A tryptophan on a helix of ribosomal silencing factor RsfS, from Chloroflexota, is the landmark of the site considered here. Nearby lie a loop rich in isoleucine and leucine and a sheet whose face mixes hydrophobic and acidic side chains. RsfS is the target, and the binder is a helical minibinder of 67 residues.

Target sequence: MERLKETRLFKLEEAEYHLAGGVALDTLELARHIVETIADKKGENVLLLDIQNISILADYFVIGSTTSERQAKAIVAEIKQEMKQTFDVRPLHIEGEPDSGWVLMDYGDVVVHLLTQEMRDYYDLEDLWQDGRTVVRML

Starting binder: EFEEFFEQMAEEGVEDEAEILARFREWMRENGFPEKEARFLVEKLERDPELREAYLEFIRERRRARQ

All structures and binding effects described here are computed, and none has been measured.

The starting design, our first running best, lays helix 3 across the target's sheet and reaches both the tryptophan, W129, and the target loop around L57. Each variant makes one replacement in the binder.

We begin with K44A. On helix 3, binder K44 forms a salt bridge with target D106, hydrogen-bonds to the backbone of G108 and rests against L57 and V111. The variant is a poorer predicted binder, with no reliable placement on the target. Alanine probably lacks both the reach and the charge for this spot, and K44 stays.

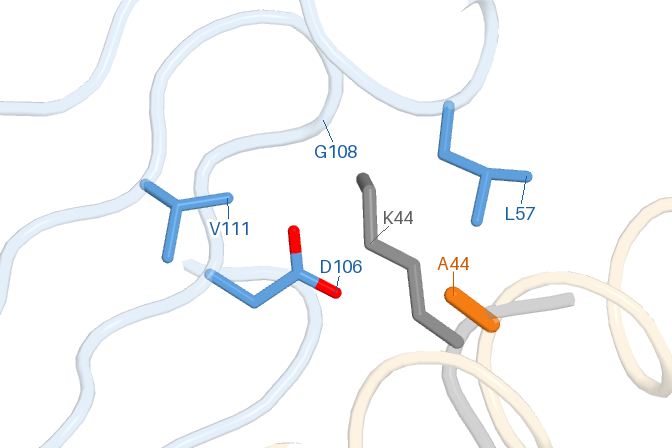
K44A, with the old side chain in gray, the new one in orange and target L57, D106, G108 and V111 in blue. Only one of the repeated predictions is pictured each time, with dashes for its possible hydrogen bonds; the discussion ignores those that don't recur across predictions.

L41D changes a helix 3 leucine that lies against target L57 and W129. This replacement is predicted to weaken binding and is dropped. The modelled complex is uncertain, but a carboxylate would probably give up water here without gaining a charged partner.

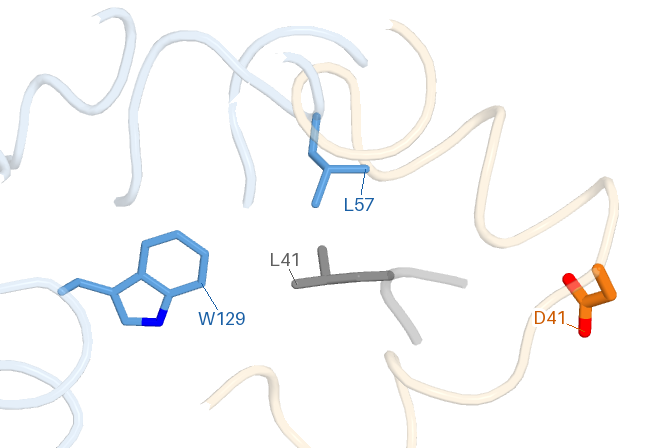
L41D, laid onto the earlier design's pose, beside target L57 and W129.

Further along helix 3, R47L replaces an arginine that touches target H93 and pairs with D106. The leucine is predicted to destabilize the complex, and no dependable arrangement emerges. Loss of the salt bridge is a plausible cause, and the starting design remains the running best.

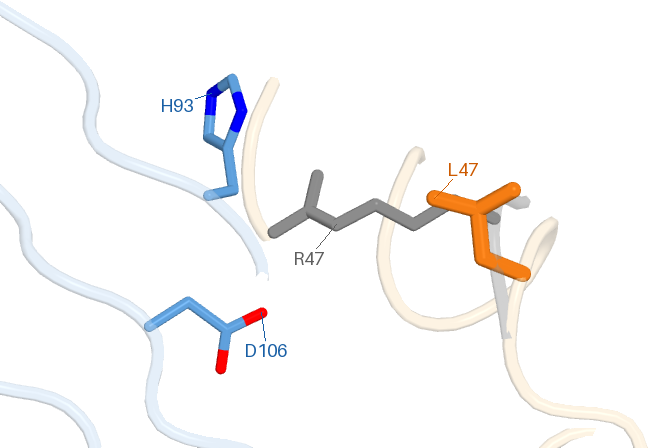
R47L near target H93 and D106.

At the binder's N-terminus, E1M replaces a glutamate that only grazes target I54. The result is a far better predicted binder and becomes the running best. M1 nestles against target I54 and W129, suggesting that a flexible, nonpolar side chain suits this patch better than a charged one. Helix 4 also changes partners: binder Y55 gains target I56 and L57, while binder F58 trades target L4 for I56.

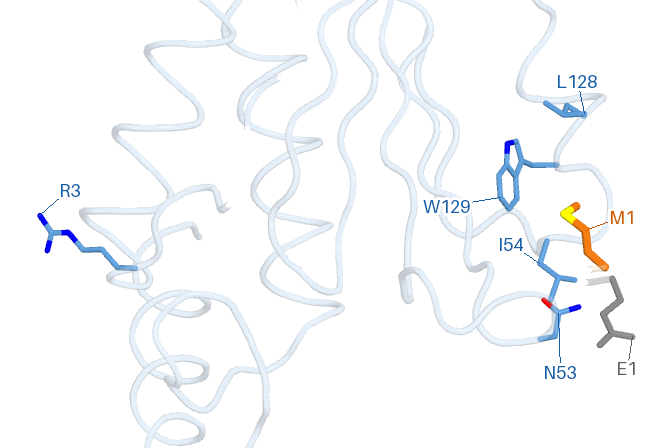
E1M among target R3, N53, I54, L128 and W129.

F40T alters the middle of helix 3, where the phenylalanine spreads over target H93, E95, L104, D106 and V111. Binding is predicted to weaken sharply, and the binder cannot be placed with confidence. Threonine is probably too small and polar to cover this stretch of sheet, so F40 is kept.

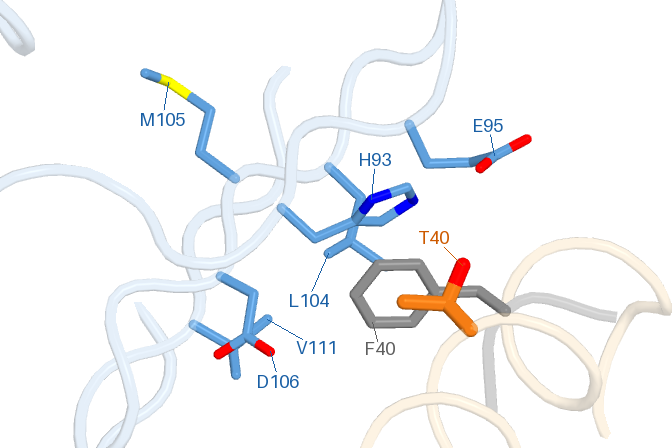
F40T over target H93, E95, L104, M105, D106 and V111.

M1Y puts an aromatic ring where methionine touches target I54 and W129. It gives a much poorer predicted binder, so M1 stays. The tyrosine keeps I54 and hydrogen-bonds to target D131, but it loses W129, and binder F58 leaves target I56. The new polar contact apparently cannot repay the lost packing.

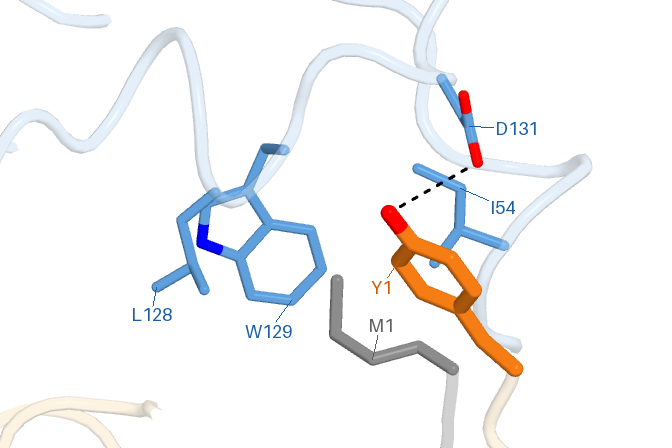
M1Y with target I54, L128, W129 and D131.

K36M acts near the start of helix 3, where the lysine lies along target W102 and L104 and hydrogen-bonds to the W102 backbone. It is predicted to destabilize the complex and is set aside. Methionine retains both neighbours and adds target E95, but the hydrogen bond is gone, which may explain the decline. Elsewhere, binder M1 gains a backbone hydrogen bond with target I54, while binder F24 and F58 lose target L57 and I56, respectively.

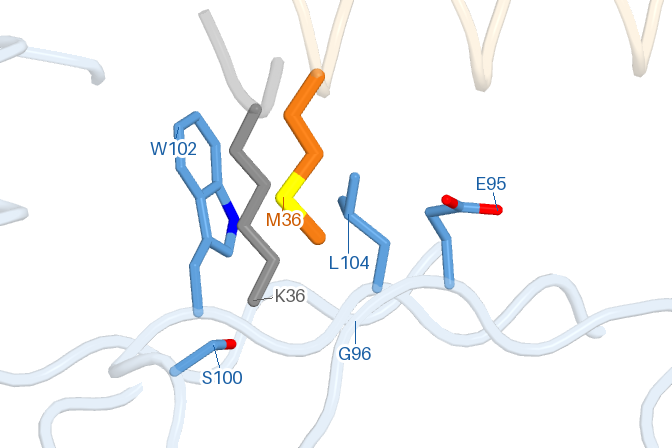
K36M beside target E95, W102 and L104.

K36A trims the same lysine, with its hold on target W102 and L104, to a methyl group. This variant is a far poorer predicted binder, without a trustworthy bound structure. Alanine presumably gives up the packing that methionine preserves as well as the hydrogen bond.

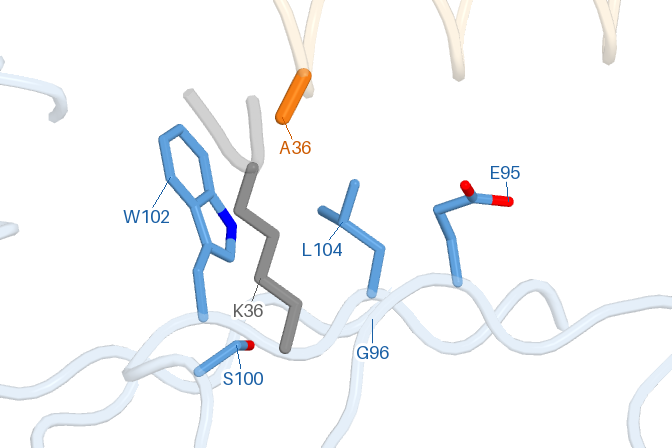
K36A with target E95, G96, S100, W102 and L104.

K44M swaps in an uncharged chain of similar length. In the running best, the lysine pairs with target D106, touches L57 and V111, and hydrogen-bonds to the L57 and G108 backbones. The replacement is predicted to weaken binding greatly, leaving the binder's position unresolved. Taken with K44A, this suggests that length cannot substitute for the charged amino group.

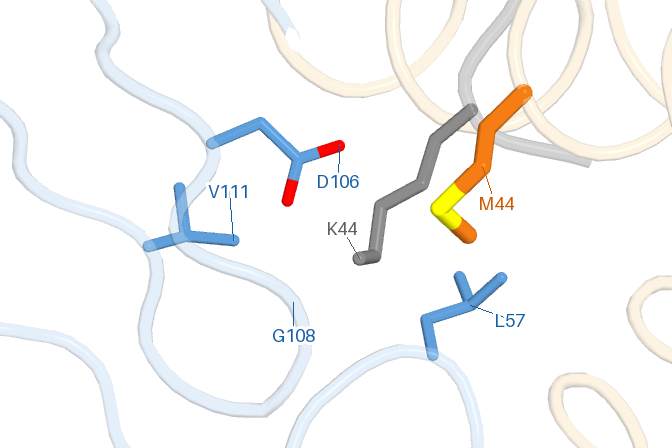
K44M, overlaid on the earlier design's pose, near target L57, D106, G108 and V111.

With K36L, a branched side chain replaces the lysine that contacts target L104 and bonds to the W102 backbone. The complex is predicted to be strongly destabilized. Leucine touches target E95, W102 and L104, and binder M1 gains its backbone bond to target I54, but binder Y55 and F58 lose target L57 and I56, respectively. The missing bond to W102 probably matters again, although the contacts do not clearly explain why leucine fares worse than methionine. The running best still carries only E1M.

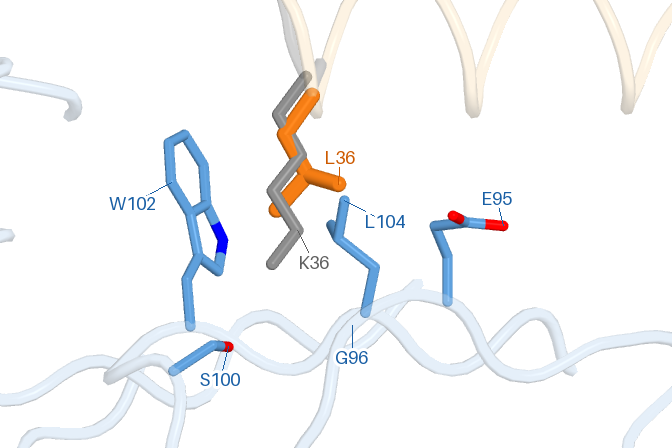
K36L against target E95, W102 and L104.

On helix 4, F58Q replaces a phenylalanine that leans on target I56. It is predicted to strengthen binding and joins E1M in the running best. Glutamine makes no lasting contact with the target, while target L57 gains binder L51 and loses its packing with binder K44. The benefit may be indirect, perhaps from a small resettling of helix 4.

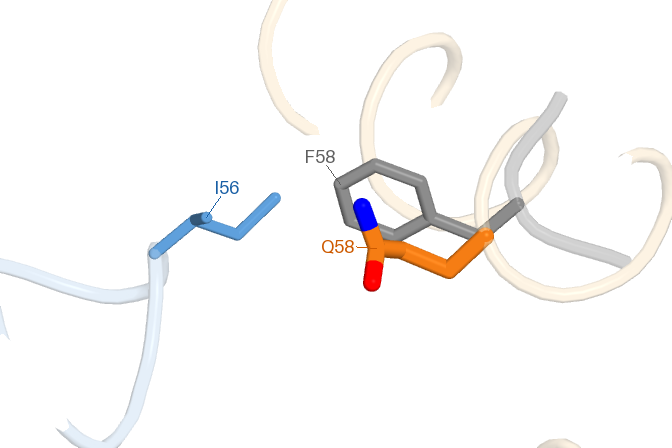
F58Q next to target I56.

K36A now returns in the E1M/F58Q background, where the lysine touches target E95, W102 and L104 and still bonds to the W102 backbone. Again it yields a much poorer predicted binder, and K36 is retained. Alanine merely brushes L104, and binder K44 loses its bond to the target L57 backbone. The need for a long hydrogen-bond donor seems to hold in both backgrounds.

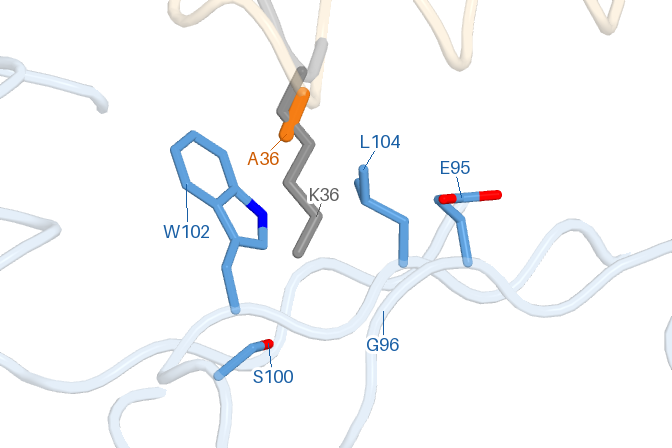
K36A in the presence of target E95, G96, S100, W102 and L104.

F40R places a positive charge where the ring covers target H93, L104 and V111 and the acidic E95 and D106. A large weakening of binding is predicted, with no convincing docked arrangement, so F40 stays. Since both threonine and arginine fare badly, the position probably needs a broad hydrophobic face despite the nearby acids.

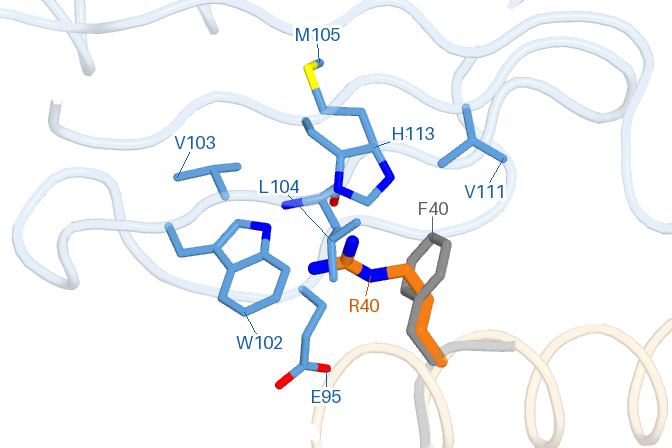
F40R, superimposed on the earlier design's pose, with target E95, W102, L104, V111 and H113.

L41K brings a lysine to the leucine's place against target L57 and W129. It is predicted to destabilize the complex severely and is not kept. No reliable contacts can be read, but with charges of both signs disfavored, the likely problem is burying any charge in this nonpolar patch.

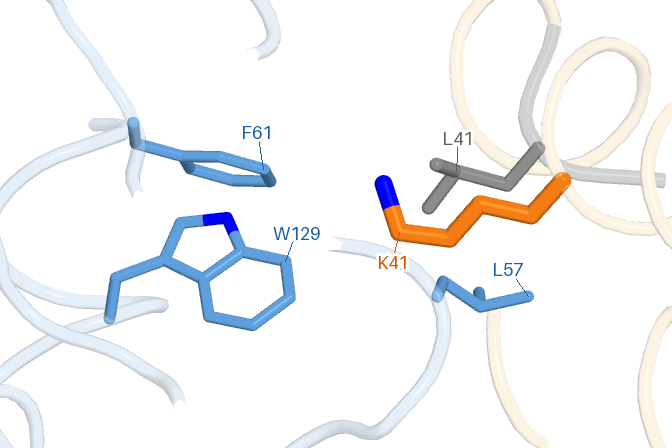
L41K among target L57, F61 and W129.

K44R conserves the charge of the lysine, which now touches target V111, pairs with D106 and bonds to the L57 and G108 backbones. The variant is a far poorer predicted binder, and K44 remains. Arginine keeps the salt bridge and both hydrogen bonds but loses V111, while binder F2 leaves target S55. Charge alone thus seems insufficient, and the bulkier guanidinium group may fit less well.

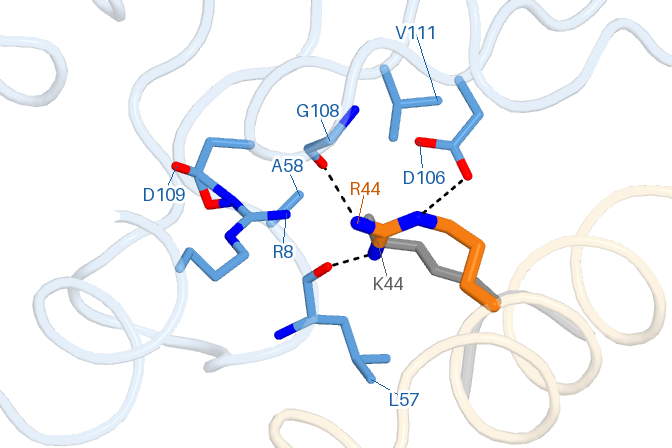
K44R surrounded by target L57, A58, D106, G108, D109 and V111.

Y55F removes the hydroxyl from a helix 4 tyrosine that sits against target I56 and L57. This replacement is predicted to stabilize the complex and is carried forward. F55 touches only I56, and binder M1 gains a backbone hydrogen bond with target I54. Binder F2 and L51 lose target S55 and I56, respectively, and binder K44 loses its bond to the target L57 backbone. A less polar ring may suit the hydrophobic loop, though these mixed changes do not settle the reason.

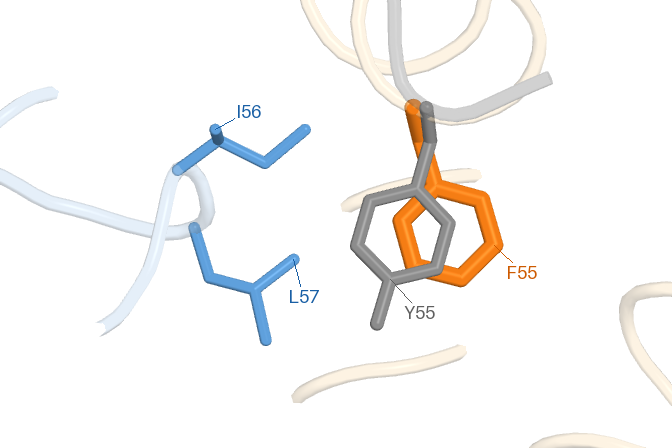
Y55F beside target I56 and L57.

The best design of the series is E1M/Y55F/F58Q, a far better predicted binder than the start, with a confidently modelled interface.

Final binder: MFEEFFEQMAEEGVEDEAEILARFREWMRENGFPEKEARFLVEKLERDPELREAFLEQIRERRRARQ

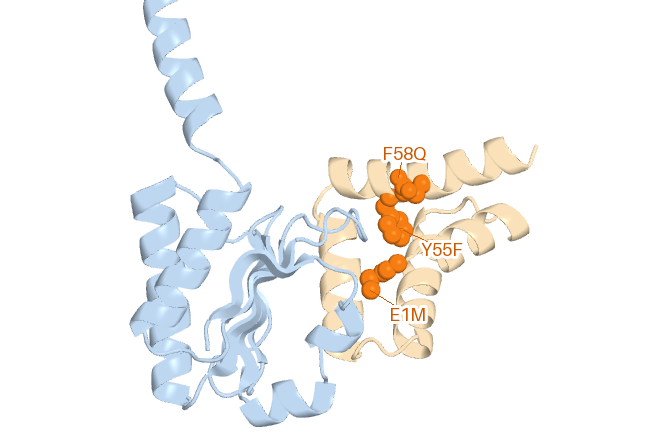
The whole final complex, with the target in pale blue, the binder in pale orange and the E1M/Y55F/F58Q side chains as orange spheres.

Against RsfS, the predictions favor an interface carried by binder helix 3. It needs a broad hydrophobic ring at position 40 to cover the target's sheet, and a nonpolar side chain such as leucine at 41 for target L57 and W129. Long basic residues flank this core: K36 reaches the backbone of target W102, while K44 and R47 pair with target D106. Beside the target's hydrophobic loop, the predictions prefer a flexible methionine at binder position 1 and phenylalanine at 55, whereas 58 does better as a glutamine with no steady target contact.

The replacements to avoid, by the same predictions, are a small polar or charged residue at 40, either charge at 41, glutamate or tyrosine at 1, and nonpolar substitutes at 36, 44 or 47. At 44, even arginine is a poor stand-in for lysine.